# Antibody mutations against an Hsp20 family protein

A glutamate on one strand marked this site, with a hydrophobic patch and short polar loops nearby. The target was an Hsp20/alpha crystallin family protein from a Hydrogenedentes bacterium, and the binder was an antibody Fv. All structures and binding changes here were computed, and none was observed experimentally.

Target: MTACAPQVATRYLIPRVNVVDEAERVVIEAELPGVAKADLSLEVKDGELTLVGKRANATREGHYIMRERAFADYRRVFALSNAIDPTRIEAEMKDGLLTVTLHKTDRVKPRKINVN

Starting design: VH: QVQLVQSGGEVKKPGASVKVSCKASGYTLTNNYISWVRQAPGQGLEWMGWINPRGGRTNYEQKFQGRVTMTTDTSTGTAYMELRSLTSDDTAVYYCARNLPYGGLISVGGVFAVWGQGTTVTVSS VL: DIQLTQSPDSLAVSLGERATINCKSSQSFSYYSNYNDFMAWYQQKPGQPPKLLIYWASKRASGVPDRFSGSGSGTDFTLTISSLQAEDVAVYYCQQSLDETATFGGGTKVDIK

Numbering ran sequentially along each chain. Binder residues are labelled heavy or light, and unlabelled residues belong to the target. Initially, heavy Tyr33, Asn52 and Arg57 converged on that glutamate, Glu48, while CDR-H3 lay along Phe78 to Ser81. Each trial was compared with the best design so far, called the working design.

Trial 1. Heavy p.Gly55Ser replaced a CDR-H2 glycine that grazed Asp46. Its predicted effect was to weaken binding greatly. The serine rested against Asp46, but heavy Leu105 lost Leu80 and heavy Val108 lost Ala79. The loop may have needed glycine's small size or backbone freedom.

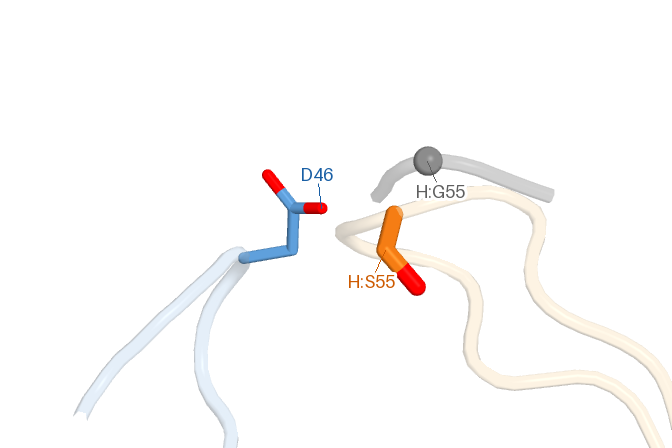
Heavy p.Gly55Ser beside Asp46, with the old side chain gray, the new one orange and target residues blue. Each close-up shows one of several predicted models, with close polar atoms joined by dashes; the text follows the consensus of the predictions, so the two can differ.

Trial 2. Heavy p.Arg57Asp reversed the charge of a CDR-H2 residue that formed a salt bridge with Glu48, despite lying near Arg75. The model expected binding to fall sharply. It could not place the complex reliably, so the new contacts were unknown. Plausibly, an attraction to Glu48 had become a repulsion.

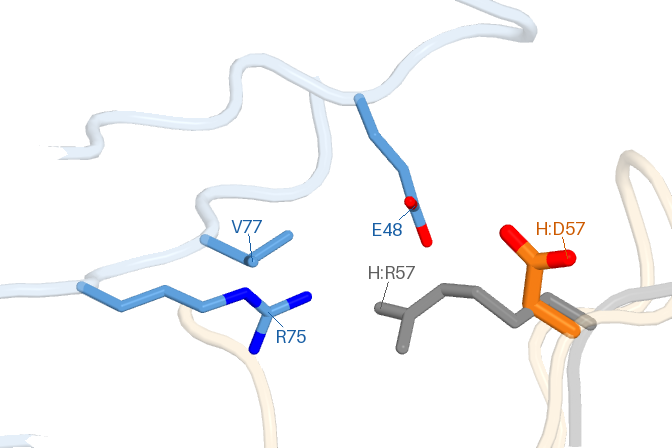
Heavy p.Arg57Asp with Glu48, Arg75 and Val77.

Trial 3. Heavy p.Asn31Lys came with light p.Ser28Ala, p.Tyr31Arg and p.Leu98Pro. Heavy Asn31 had skimmed Asn82, light Tyr31 and Leu98 had brushed Leu13 and Ile14 respectively, and light Ser28 had no lasting contact. Predicted affinity was compromised. Light Pro98 hydrogen-bonded to Arg76 through its backbone, but the binder shifted, costing heavy Gly104 its backbone pairing with Ser81 and heavy Leu105 its contact with Val19. That loosening of CDR-H3 may explain the decline.

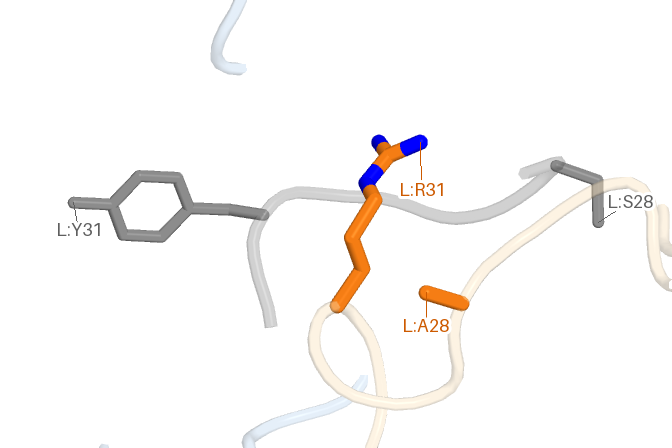
Light p.Tyr31Arg and p.Ser28Ala, with the old binder overlaid on the new pose and no target residue near enough to draw.

Trial 4. Heavy p.Asn52Trp joined light p.Tyr32Asp, p.Ser33Arg and p.Asn34His. Heavy Asn52 had hydrogen-bonded to Glu48 and the Asp46 backbone. Light Tyr32 had leaned on Tyr74, while light Ser33 and Asn34 had grazed Ile14, Arg16 and Val17 between them. Predicted affinity went up, and this became the working design. Heavy Trp52 kept the Asp46 bond and covered Gly47, Glu48 and Ala79. In the shifted pose, heavy Asn31 bonded to the Asn82 backbone and heavy Leu105 reached Ile28, though it left Leu80. The new light residues made little contact, and light Arg33 sat near the like-charged Arg16. The broad indole was thus a plausible contributor, although it was never tested alone.

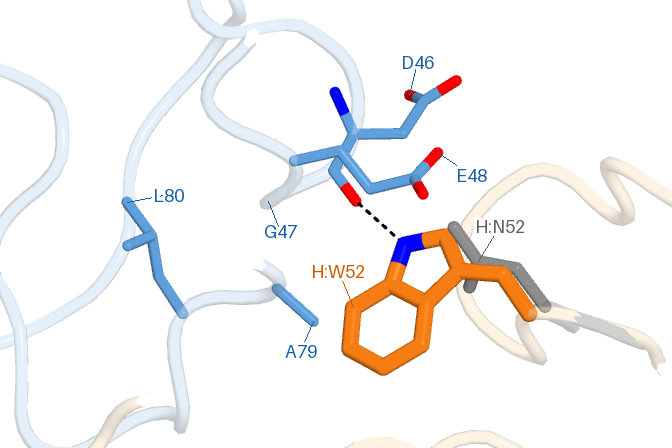
Heavy p.Asn52Trp with Asp46, Gly47, Glu48, Ala79 and Leu80.

Trial 5. Heavy p.Ser107Arg accompanied light p.Phe38Ser, p.Asp99Glu and p.Glu100Asn. Heavy Ser107 had skimmed Arg76 to Phe78, and light Phe38 had rested on Ile14. Light Asp99 and Glu100 had formed salt bridges with Arg11 and Arg75 respectively. Modelled engagement with the target faded. The salt bridges and Ile14 contact disappeared, although light Glu99 bonded to the Val77 backbone. Heavy Arg107 lay against Phe78 but close to Arg76. Together, the changes probably suited this arginine-rich surface poorly.

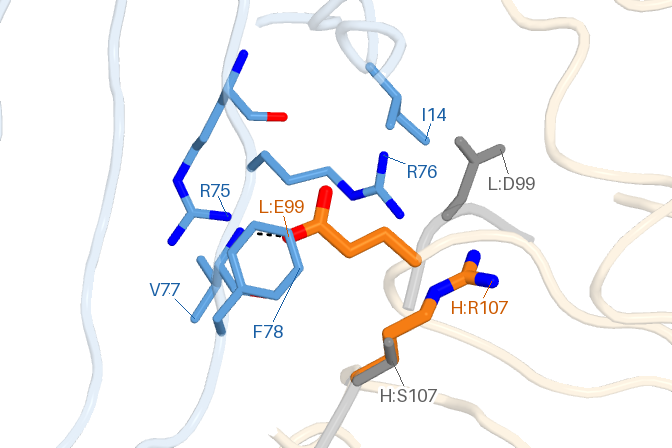
Light p.Asp99Glu and heavy p.Ser107Arg near Arg75, Arg76, Val77 and Phe78, with the old binder overlaid on the new pose.

Trial 6. Heavy p.Asn31Gln lengthened a CDR-H1 residue that hydrogen-bonded to both the backbone and side chain of Asn82. The mutation was predicted to leave binding about as it was, and it was not kept. Glutamine retained the packing and backbone bond, suggesting that the side-chain bond mattered little.

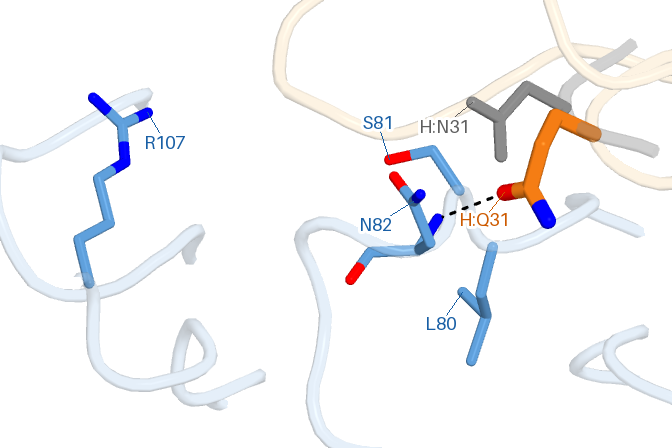
Heavy p.Asn31Gln near Leu80, Ser81 and Asn82.

Trial 7. Heavy p.Leu29Phe, p.Asn31Gly, p.Trp52Asn and p.Arg54Asn were combined. Heavy Leu29 had no persistent contact, heavy Asn31 held Asn82, and heavy Trp52 covered Gly47, Glu48 and Ala79. Heavy Arg54 lay on Asp46 and Gly47 and bonded to the Leu80 backbone. Binding was expected to fall. The pose moved and both new asparagines bonded to the Asp46 backbone, but the Asn82 contact and tryptophan packing were gone. Small polar groups apparently could not replace that coverage.

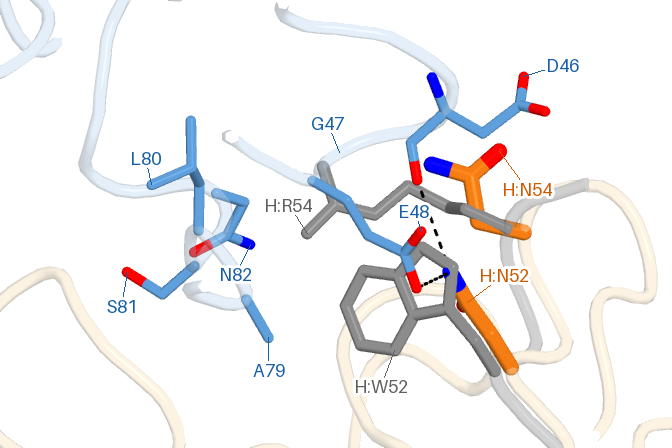
Heavy p.Trp52Asn and p.Arg54Asn with Asp46 to Glu48 and Ala79 to Asn82.

Trial 8. Heavy p.Ser107Met changed only the CDR-H3 serine that skimmed Arg76 to Phe78. Computed affinity improved, and the mutation entered the working design. Methionine settled on Val19 and Phe78. The binder shifted, giving up packing by heavy Tyr33 on Glu48, heavy Tyr102 on Val19 and light Phe38 on Ile14. A flexible, uncharged side chain on the hydrophobic patch probably outweighed those losses.

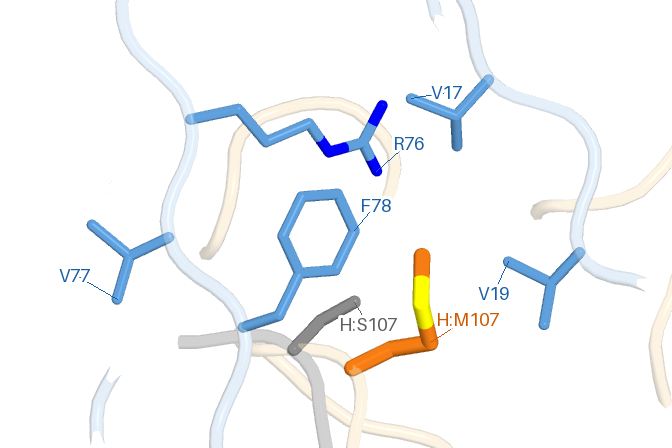
Heavy p.Ser107Met with Val17, Val19, Arg76, Val77 and Phe78.

Trial 9. Heavy p.Trp52Arg and p.Leu105Ala came with light p.Arg33Asn and p.His34Asn. Heavy Trp52 covered the Glu48 region, and heavy Leu105 nestled among Val19, Val26, Ile28, Phe78 and Leu102. Neither light residue had a stable contact. Predicted affinity dropped steeply. Heavy Arg52 formed a salt bridge with Glu48, but heavy Ala105 lay by Ser81 and Ile84, and heavy Asn31 lost its hold on Asn82. Withdrawing the leucine from its hydrophobic cluster was a likely cost, though it was not isolated.

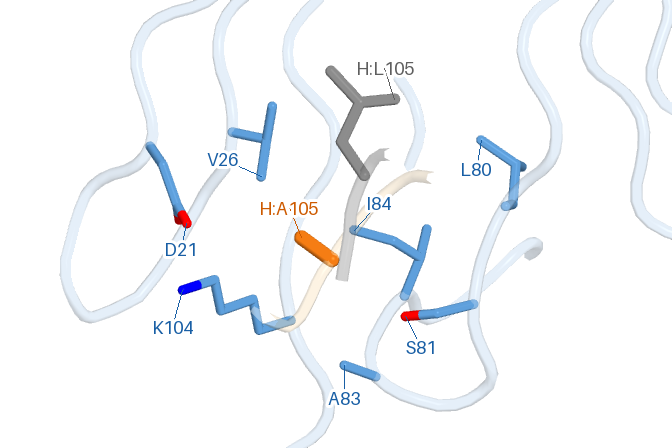
Heavy p.Leu105Ala near Val26, Leu80, Ser81 and Ile84.

Trial 10. Heavy p.Trp52Asn, p.Tyr102Phe, p.Gly104Asp and p.Met107Ser were combined. Heavy Trp52 and Met107 packed as before, heavy Tyr102 brushed Asp21 and Val26, and heavy Gly104 paired its backbone with that of Ser81. Modelled engagement faded markedly. Heavy Phe102 reached Val19, but heavy Asp104 lost the backbone pairing and heavy Asn31 lost its grip on Asn82 as the pose changed. Removing the large side chains while disturbing the Ser81 contact probably compounded the damage.

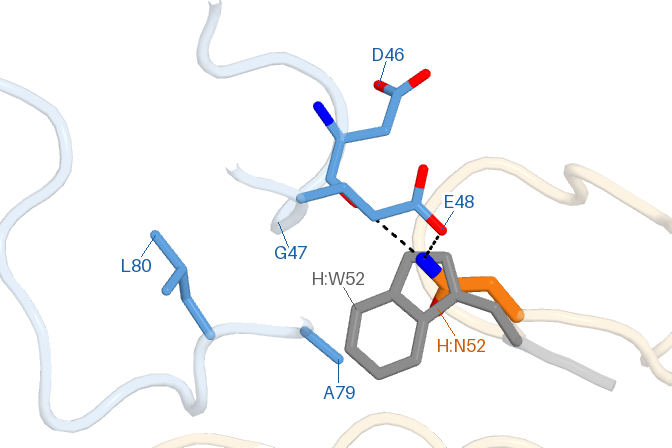
Heavy p.Trp52Asn with Asp46, Gly47, Glu48 and Ala79.

Trial 11. Heavy p.Asn31Asp, p.Gly103Tyr and p.Leu105Phe joined light p.Tyr31Phe. Heavy Asn31 held Ser81 and Asn82, heavy Gly103 bonded to Asp21 through its backbone, heavy Leu105 occupied the hydrophobic cluster, and light Tyr31 rested on Arg16. The set was predicted to weaken binding. Heavy Phe105 gained Leu80 but missed Ile28 and Leu102, heavy Tyr103 traded Asp21 for Val19, and heavy Asp31 only skimmed Asn82. Light Phe31 moved to Leu13 and Ala70. The bulkier rings may have kept CDR-H3 from seating as deeply.

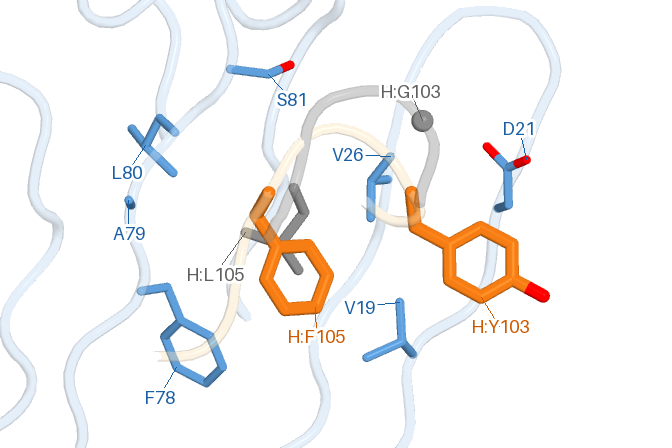
Heavy p.Leu105Phe and p.Gly103Tyr with Val19, Asp21, Val26, Phe78 and Leu80.

Trial 12. Heavy p.Asn31Thr, p.Tyr102Phe and p.Gly104Thr accompanied light p.Phe38Leu. The old residues had touched Ser81 and Asn82, Asp21 and Val26, Ser81, and Val17, respectively. The model expected binding to decline. In a shifted pose, heavy Thr104 kept the Ser81 backbone pairing and added Asp21 and Ile84. However, heavy Thr31 merely grazed Asn82, and heavy Phe102 and light Leu38 made no lasting contact. These peripheral losses may have outweighed the threonine's gains.

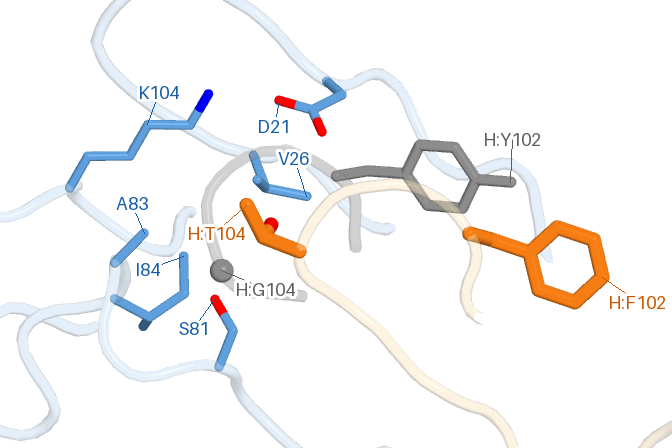
Heavy p.Gly104Thr and p.Tyr102Phe near Asp21, Val26, Ser81 and Ile84.

Trial 13. Heavy p.Arg57Lys and p.Gly103Ile came with light p.Tyr31Trp and p.Asp32Gly. Heavy Arg57 paired with Glu48, heavy Gly103 bonded to Asp21, light Tyr31 lay on Arg16, and light Asp32 had no regular partner. Predicted affinity was severely compromised. Heavy Lys57 preserved the salt bridge, while heavy Ile103 packed against Val19 and Asp21 without the hydrogen bond. Light Trp31 left Arg16, and heavy Asn31 lost its packing and backbone bond at Asn82. Crowding at heavy position 103 may have displaced the binder, but the contacts did not single out a cause.

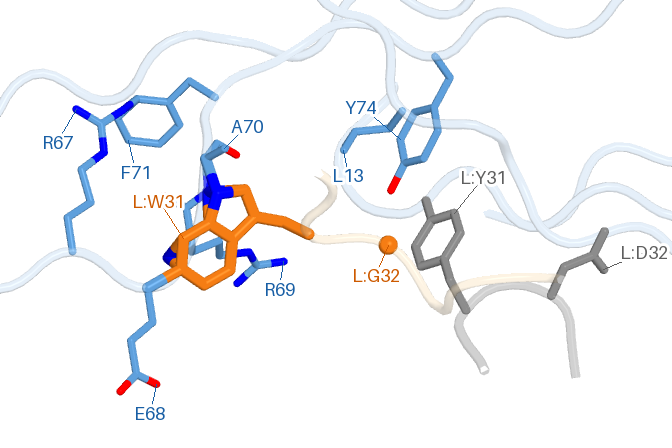
Light p.Tyr31Trp and p.Asp32Gly near Leu13, Ala70 and Phe71, with the old binder overlaid on the new pose.

Trial 14. Heavy p.Asn31Gly, p.Trp52Asn and p.Met107Ser joined light p.His34Asn. The heavy residues had covered the Asn82 loop, the Glu48 region, and Val19 with Phe78, respectively, while light His34 had no steady partner. Computed affinity went down. Light Asn34 bonded to the Val17 backbone and heavy Asn52 to Glu48, but heavy Gly31 and Ser107 lost contact, and heavy Leu105 slipped off Ile28. Again, new hydrogen bonds seemed unable to repay lost packing.

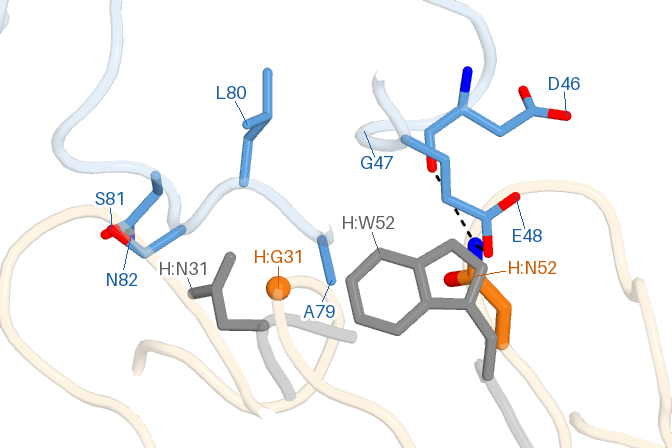
Heavy p.Trp52Asn and p.Asn31Gly with Asp46 to Glu48 and Ala79 to Asn82.

The best design overall came from trial 8. It carried heavy p.Asn52Trp and p.Ser107Met with light p.Tyr32Asp, p.Ser33Arg and p.Asn34His. It was predicted to bind far better than the starting design, and its interface was modelled with confidence.

Final design: VH: QVQLVQSGGEVKKPGASVKVSCKASGYTLTNNYISWVRQAPGQGLEWMGWIWPRGGRTNYEQKFQGRVTMTTDTSTGTAYMELRSLTSDDTAVYYCARNLPYGGLIMVGGVFAVWGQGTTVTVSS VL: DIQLTQSPDSLAVSLGERATINCKSSQSFSYDRHYNDFMAWYQQKPGQPPKLLIYWASKRASGVPDRFSGSGSGTDFTLTISSLQAEDVAVYYCQQSLDETATFGGGTKVDIK

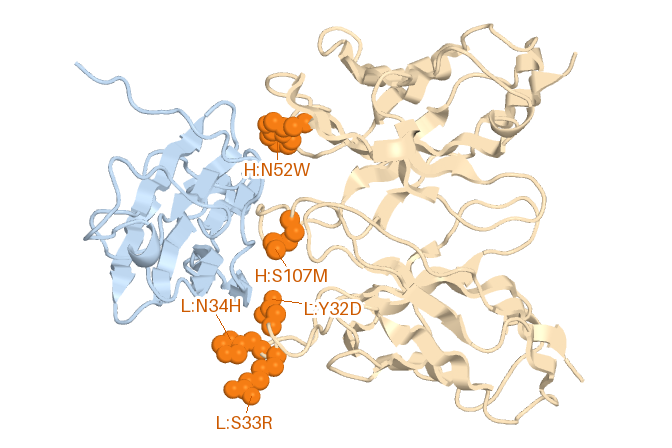
The final complex, with the target pale blue, the binder pale orange and side chains that differ from the start as orange spheres.

The predictions favored a heavy-chain grip on both the hydrophobic patch and Glu48. On the patch, they preferred leucine at heavy 105, reaching Ile28 and Leu102, and methionine at heavy 107, covering Val19 and Phe78. Around Glu48, they favored a positive side chain at heavy 57 and a broad aromatic at heavy 52, beside the hydrogen bond from heavy Tyr33. An amide at heavy 31 suited Asn82, while glycines at heavy 103 and 104 and the backbone of heavy Ile106 met Asp21, Ser81 and Ala79. The light chain supplied aromatic contacts along Arg16 to Asn18.

The clearest changes to avoid, each tested alone, were serine at heavy 55 and aspartate at heavy 57. More tentatively, because the mutations came in groups, the predictions discouraged bulk at heavy 103, resizing heavy Leu105, adding positive charge near Arg76, and trading broad packing for small polar contacts.